The target is a universal stress protein from Enterococcus. Its site combines a largely hydrophobic strand near the C-terminus with neighbouring helices and loops.

Target sequence: MNRYQNILVAIDGSKNAEKAFYEAVALAKASNGALYLAWIIDEASLSTSSFAVSKILKEEQEKAKMVLENLVSEARNAGIENISQIVEVGDVKDTIAEKIPAEYPIDLIVAGATGKGSLTRKKVGSTIQHIVNHAPCNVLMVK

The starting design is a 77-residue minibinder: SPGFSVRPRPDEDGREASPAEVRSALEFALDIVERAIAAGLTDPRRELAVPWKVEIDLSEADDLRELREALRREIRR

In silico complex, binder last:
């Protein structure tokens, strides 16, 4: 039962992303696999003011780091030894589906069925559809 | 009910998945269910297994062990 050795989990602070994390922990535990926890700060959602952008970005990066550190601690308490955290600014769907899998040997992507934010929720189908259609590996979407 | 459904995903050509692709998708879904059971999970999960070209919706399952058996039966066909 050692399929899916390198599992990418998309984290955005939402309830569905949290469900996805716990599912991924269970899968990694069963396979003795590695977890890659990725929080992508959507560059389209940053402030329109160049003066404020660096401050807002710093705050978003610190929030992401804090959330991911807590999840890393939970995964380690569950017995997962190989855990990496990734915080990047970029296009969420392209980064999850293409950039990270090109950099790491990801063989499973796990994500919540819906993201956070009203714009993200209003485009749930297209973001999820893009990930499913362009990822080089299987995708598990948690509803 | 079997607790799962199979449907083609939208694609550029509208091409139907081959029998081999459907089998690969069912094996992926079975692997997900077996790993959940091995982890001690008993709650039917609202999950969607989406391998390439095929969508397997597991979200309506009542029981993980029944779902496992249903997937095994379908794979054996």
């Amino acid at each position: 039962m050692n399929r899916y050795q390198n599992i990418l989990v998309a984290i955005d602070g939402s309830k569905n992303a949290e469900k996805a994390f716990y599912e991924a922990v269970a899968l990694a535990k069963a396979s003795n696999g590695a977890l890659y926890l990725a929080w992508i700060i959507d560059e389209a959602s940053l402030s329109t003011s160049s003066f404020a952008v660096s401050k807002i970005l710093k705050e978003e990066q610190e929030k992401a780091k804090m959330v991911l550190e807590n999840l890393v601690s939970e995964a380690r308490n569950a017995g997962i030894e190989n855990i990496s955290q990734i915080v990047e600014v970029g296009d969420v769907k392209d980064t999850i589906a293409e950039k990270i899998p090109a950099e790491y040997p990801i063989d499973l992507i796990v994500a919540g069925a819906t993201g956070k934010g009203s714009l993200t929720r209003k485009k749930v189908g297209s973001t999820i559809q893009h990930i499913v259609n362009h990822a080089p590996c299987n995708v598990l979407m948690v509803k | 009910s079997p607790g799962f459904s199979v449907r083609p995903r939208p694609d550029e050509d509208g091409r139907e998945a081959s029998p081999a692709e459907v089998r690969s998708a069912l094996e992926f879904a079975l692997d997900i269910v077996e790993r959940a059971i091995a982890a001690g999970l008993t709650d039917p999960r609202r999950e969607l297994a989406v391998p390439w070209k095929v969508e397997i919706d597991l979200s309506e399952a009542d029981d993980l062990r029944e779902l496992r058996e249903a997937l095994r039966r379908e794979i054996r066909r």

Nothing here is measured in a lab: every structure and every outcome is a computed prediction. Each trial edits the best design so far, called the reference, and is compared with it.

At the start, the binder's first helix sets Phe28 against target Tyr4, Leu108, Asn138 and Val139, while its Asp31, Ile32, Arg35 and Ala39 cover target Tyr4, Ala26 and Leu27. The binder's second strand lies loosely beside target residues 139 to 143.

Trial 1 makes p.Phe28Leu + p.Leu48Ile, and predicted binding goes down sharply. The variant cannot be placed reliably on the target. Binder Leu48 only grazes the target strand in the reference, so shrinking the well-packed Phe28 is the likelier cause, though the edits are not separated.

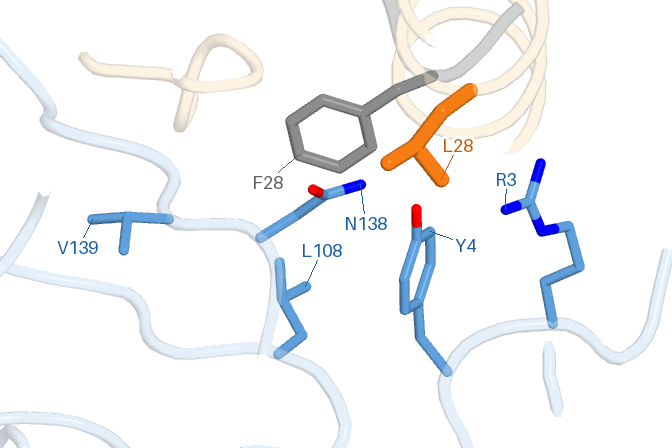
Binder p.Phe28Leu, old side chain gray and new orange, with target residues including Tyr4, Leu108 and Val139 in blue. Dashes in these pictures mark polar contacts in a single prediction; the text counts only contacts that most of the models share.

In trial 2, p.Arg45Lys + p.Trp52Ser is predicted to impair recognition severely. In the reference, binder Trp52 rests on target Asn133, and binder Arg45 has no lasting partner. With no dependable structure for the variant, neither edit can be singled out.

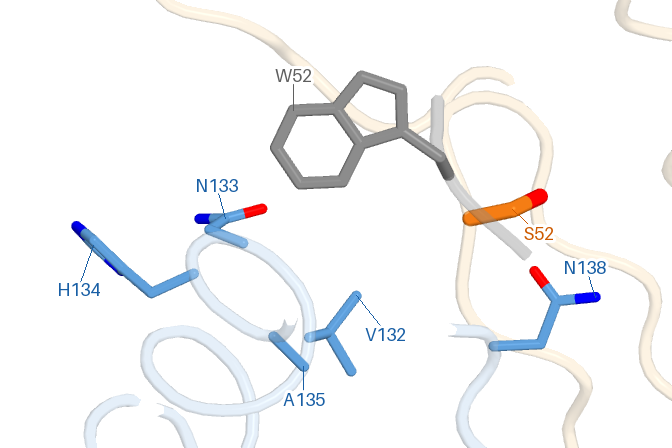
Binder p.Trp52Ser with target Val132, Asn133 and Asn138.

The modelled interface after trial 3, p.Leu41Met, is about as stable as before. This loop residue trades target Ala26 for Glu23, and binder Ser59 picks up target Lys143. Another hydrophobic side chain seems acceptable here, but the reference stays.

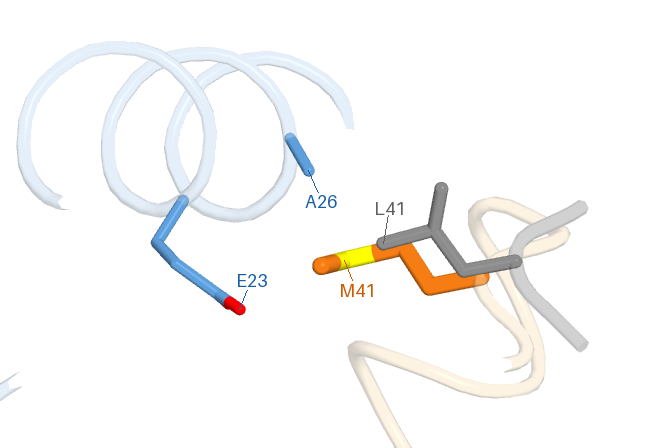
Binder p.Leu41Met with target Glu23 and Ala26.

In trial 4, p.Glu34Tyr + p.Ala39Leu is harmful to predicted binding. The variant's placement is uncertain. In the reference, binder Glu34 makes no steady contact, whereas Ala39 sits against target Ala26, where leucine may be too bulky.

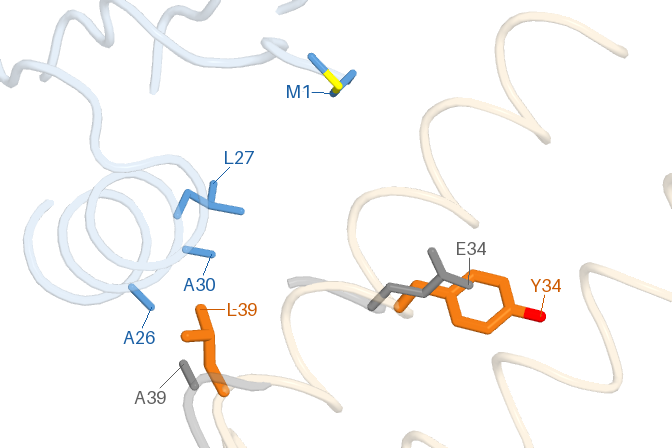
Binder p.Glu34Tyr + p.Ala39Leu with target Ala26, Leu27 and Ala30.

With p.Asp31Phe + p.Leu41His in trial 5, the complex is expected to form far less readily. The original aspartate lies against target Tyr4 and the leucine against target Ala26, and no credible arrangement replaces them. Crowding at the first position or added polarity at the second could be responsible.

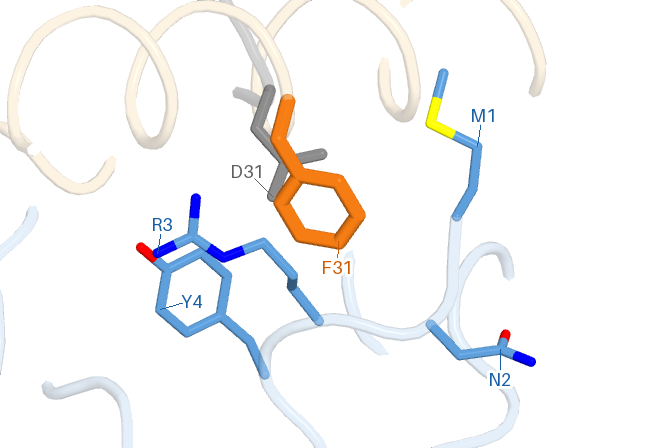
Binder p.Asp31Phe with target Arg3 and Tyr4.

Trial 6 makes p.Leu48Tyr + p.Trp52Val, and predicted binding goes down. The edits put a large ring where binder Leu48 skims the target strand and remove the ring resting on target Asn133. The resulting structure is too uncertain to show which matters.

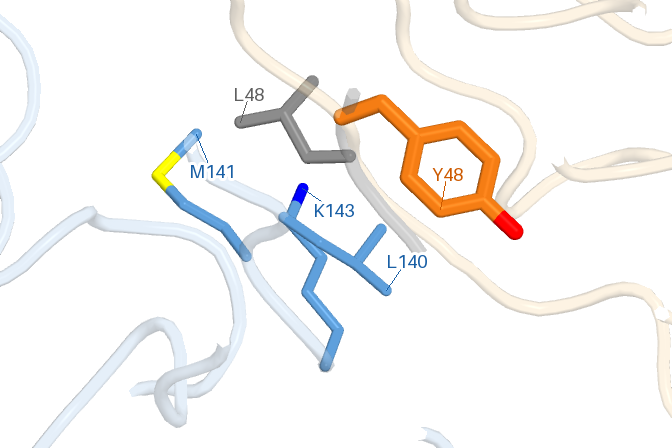
Binder p.Leu48Tyr with target Leu140, Met141 and Lys143.

In trial 7, p.Glu47Asp + p.Val50Met is predicted to impair recognition greatly. Both original residues touch the target only lightly, Glu47 along target Leu140 to Lys143 and Val50 at target Val132 and Asn138. The variant has no reliable placement, and such faint contacts do not explain so large a loss.

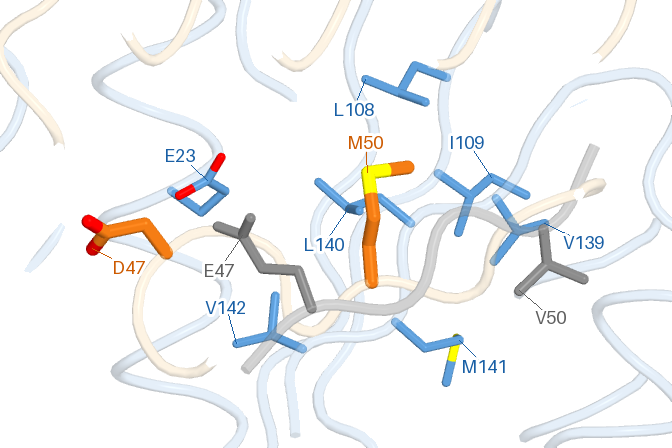
Binder p.Glu47Asp + p.Val50Met with target Glu23 and Val139 to Val142.

The modelled interface after trial 8, p.Arg35Met + p.Trp52Asn, is more stable. Binder Met35 keeps the arginine's contacts with target Tyr4 and Leu27 and adds Ala30 and Ser31. Binder Asn52 gives up target Asn133 and only brushes Val132, while binder Pro51 settles on target Asn138. An uncharged, flexible side chain plausibly suits the mostly nonpolar patch around target Leu27, although neither edit is tested alone. Both enter the reference.

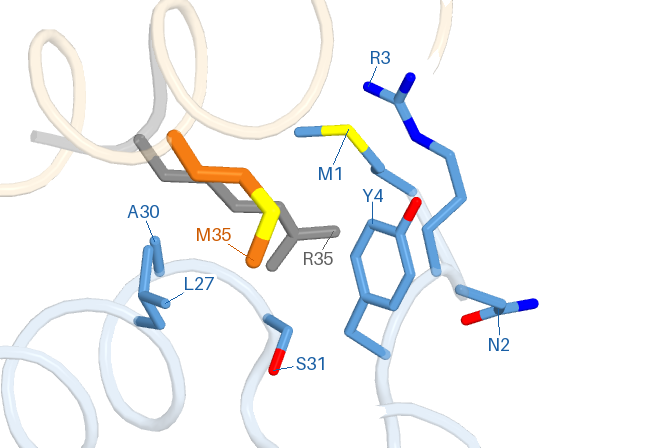
Binder p.Arg35Met with target Tyr4, Leu27, Ala30 and Ser31.

In trial 9, p.Leu41Phe is inconsequential for predicted binding. The ring keeps target Ala26 and also reaches Glu23. As with methionine, touching that glutamate brings no evident gain, and the edit is not kept.

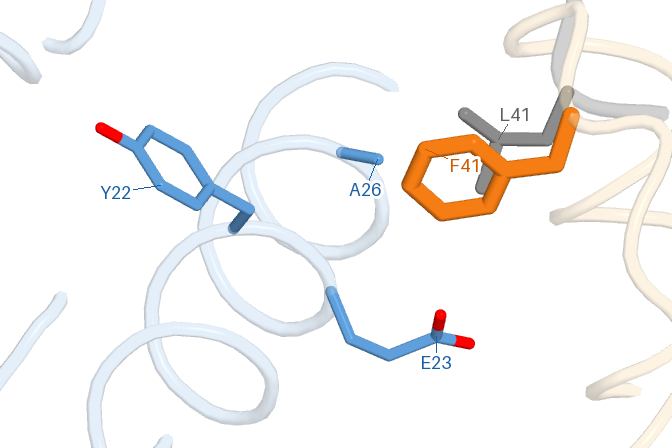
Binder p.Leu41Phe with target Tyr22, Glu23 and Ala26.

With p.Arg9Tyr + p.Ile32Phe in trial 10, the complex is expected to form less readily. Binder position 9 exchanges a hydrogen bond to target Gln129 for packing against Gln129 and Val132. Binder Phe32 holds target Leu27 and adds Leu140, but binder Ala39 leaves target Ala26. The lost hydrogen bond, or a ring that props the helix away, may outweigh the added packing.

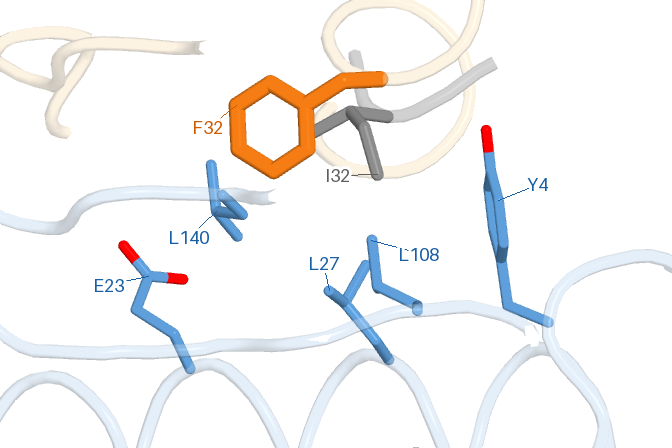
Binder p.Ile32Phe with target Leu27, Leu108 and Leu140.

Trial 11 makes p.Glu47Val + p.Ala49Ile, and predicted binding stays put. Backbone hydrogen bonds to target Met141 and Val139 and a salt bridge to target Lys143 give way to glancing contacts, and binder Pro51 loses target Asn138. The contacts do not explain why this costs so little. The reference is unchanged.

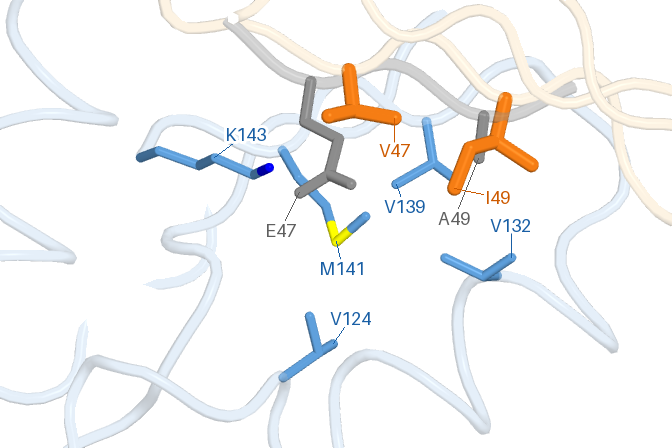
Binder p.Glu47Val + p.Ala49Ile with target Val132, Val139, Met141 and Lys143.

In trial 12, p.Leu48Glu + p.Val50Met is predicted to enhance recognition. Where binder Leu48 leans on target Leu140, the glutamate forms a backbone hydrogen bond with target Met141 and a salt bridge with Lys143. Where binder Val50 hardly reaches target Asn138, the methionine lies against target Val132 and Met141 and pairs its backbone with Val139.

The binder strand appears to slip by one residue, since its positions 48 and 50 take over the backbone pairing of 47 and 49. Likewise, binder Arg45 replaces Arg46 in a salt bridge to target Glu23, and binder Arg46 bonds to the backbone of target Lys143. The new register plausibly matches charge to charge and methionine to a hydrophobic surface, despite bringing binder Glu47 near the like charge of target Glu23. Both edits are carried forward.

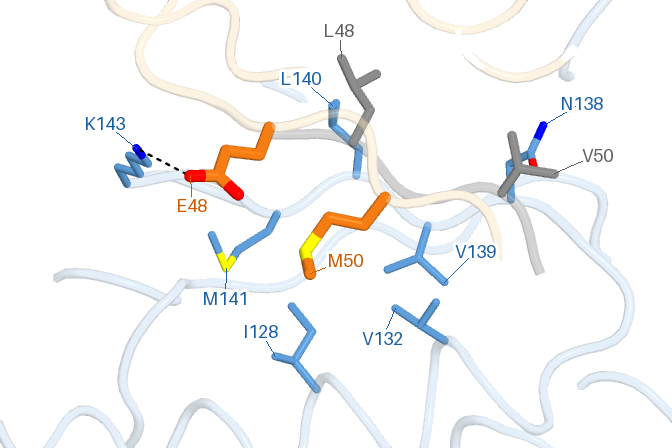
Binder p.Leu48Glu + p.Val50Met with target Val132, Val139, Met141 and Lys143.

The modelled interface after trial 13, p.Asp31Tyr + p.Pro51Asp, is far less stable. No trustworthy complex emerges. In the reference, binder Pro51 is only lightly engaged, but Asp31 makes a salt bridge with target Arg3 and a hydrogen bond to target Tyr4. Tyrosine cannot supply that charge, which makes it the stronger suspect.

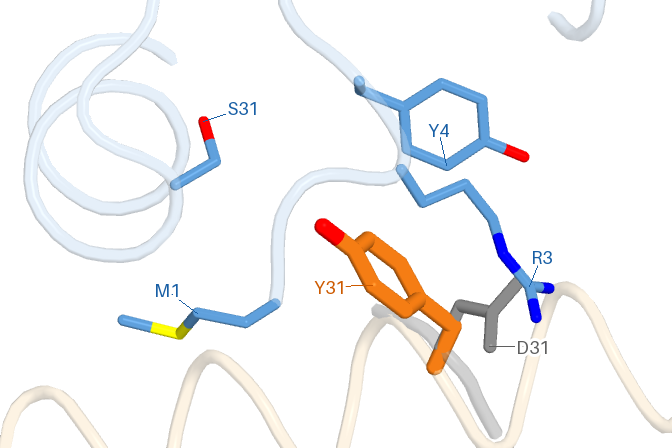
Binder p.Asp31Tyr with target Arg3, Tyr4 and Ser31.

In trial 14, p.Arg9Lys + p.Ala38Trp is very harmful to predicted binding. In the reference, binder Arg9 lies on target Val132 and hydrogen-bonds to Asn133, while binder Ala38 just reaches target Ala30. Lysine may miss that bond, or tryptophan may collide with the target helix. The variant's position is too doubtful to tell.

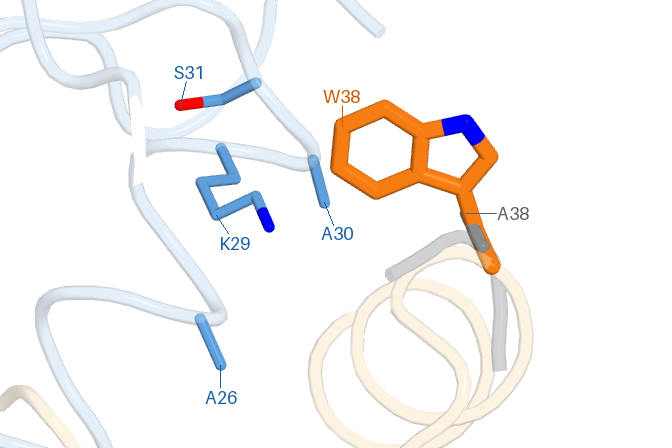
Binder p.Ala38Trp with target Ala26, Lys29 and Ala30.

With p.Glu12Asp + p.Glu48Ala in trial 15, the complex is expected to form less readily. Binder position 12 loses only marginal contacts, whereas position 48 loses its bonds to target Met141 and Lys143. The binder shifts: its Glu47 again pairs with target Met141, its Arg46 returns to target Glu23, and its Asp31 leaves target Tyr4. This suggests that the Glu48 side chain helps hold the newer register.

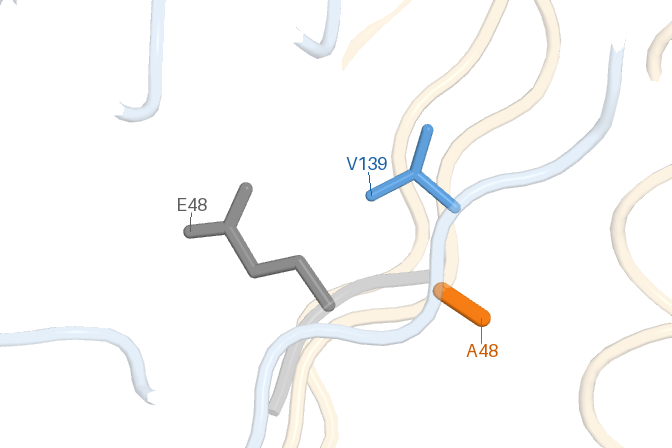
Binder p.Glu48Ala with target Val139.

Trial 16 makes p.Leu41Arg, and predicted binding goes down. Arginine gains a salt bridge with target Glu23 and gives up packing on Ala26. Methionine also leaves that alanine, without penalty, so the cost more likely comes from placing a charge at a position that prefers a hydrophobic residue.

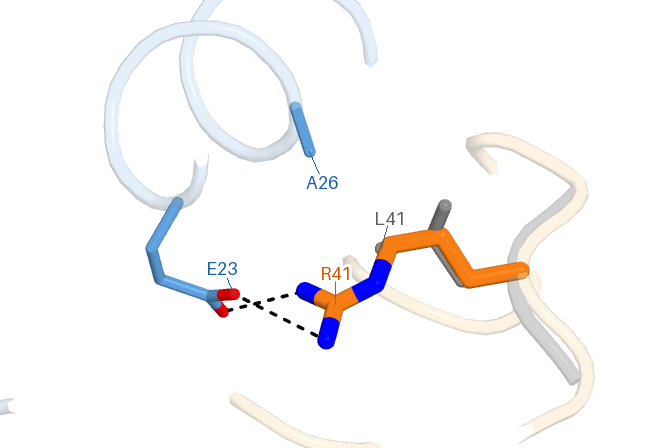
Binder p.Leu41Arg with target Glu23 and Ala26.

In trial 17, p.Pro51Asp is predicted to enhance recognition. Aspartate sits against target Asn138, which the proline only skims, and binder Met50 gains packing on target Val139. Removing proline's backbone constraint may let the strand lie closer. The edit joins the reference, and its success alone points to p.Asp31Tyr as the damaging edit in trial 13.

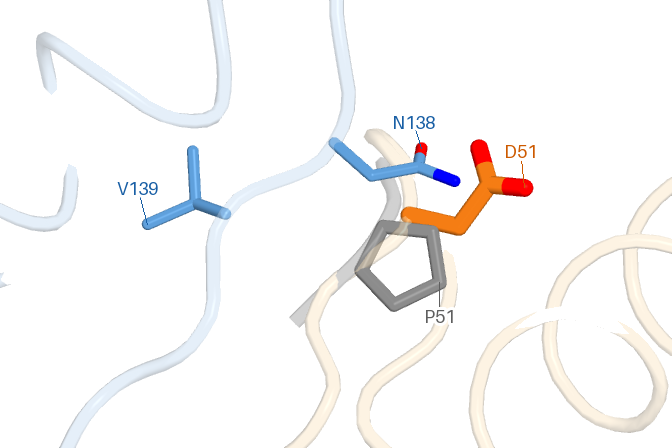
Binder p.Pro51Asp with target Asn138 and Val139.

The modelled interface after trial 18, p.Ile32Ser + p.Glu48Asp, is much less stable. The variant finds no convincing placement. Serine removes the hydrophobic bulk that covers target Leu27 and Leu140, and aspartate shortens the side chain that reaches target Lys143. Either could account for the loss.

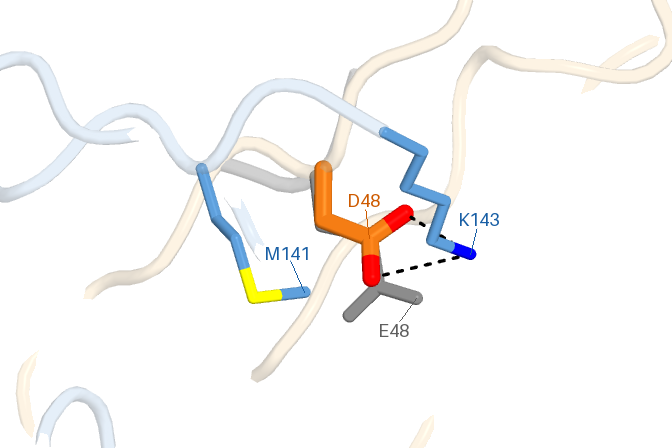
Binder p.Glu48Asp with target Met141 and Lys143.

The best design overall comes from trial 17 and carries p.Arg35Met + p.Leu48Glu + p.Val50Met + p.Pro51Asp + p.Trp52Asn. Its predicted binding is far better than the starting design's, and its interface is modelled with confidence.

Final sequence: SPGFSVRPRPDEDGREASPAEVRSALEFALDIVEMAIAAGLTDPRREEAMDNKVEIDLSEADDLRELREALRREIRR

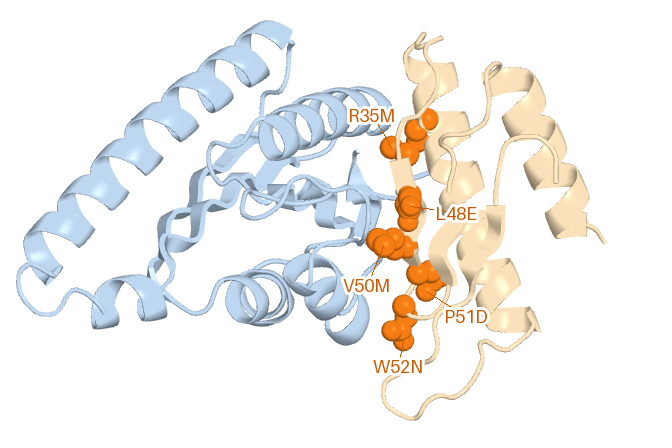
The final complex, target pale blue and binder pale orange, with side chains that differ from the start as orange spheres.

The predictions favor a binder that engages this target with both a helix and a paired strand. On the helix, they favor an aromatic Phe28 against target Tyr4, Leu108 and Val139, and a small acidic Asp31 for target Arg3 and Tyr4. Nonpolar Ile32 and Met35 complete this face by covering target Leu27.

On the strand, they favor backbone pairing with target Val139, Met141 and Lys143. The preferred binder side chains are glutamate at 48 for target Lys143, methionine at 50 for target Ile128, Val132 and Val139, and aspartate over proline at 51 beside target Asn138. Binder Glu48 and Met50 are best kept together, since the same methionine paired with p.Glu47Asp fares badly in an earlier reference. At the edges, binder Arg9 meets target Asn133, binder Arg45 meets target Glu23, and binder Asp57 and Ser59 meet target Lys143.

The clearest things to avoid in the binder are an aromatic residue at 31 and arginine at 41, where leucine, methionine and phenylalanine do about equally well. Shrinking 28, shortening Glu48, replacing Arg9 or Ile32, and adding bulk at 38 or 39 also look unfavorable, though that evidence comes only from paired edits.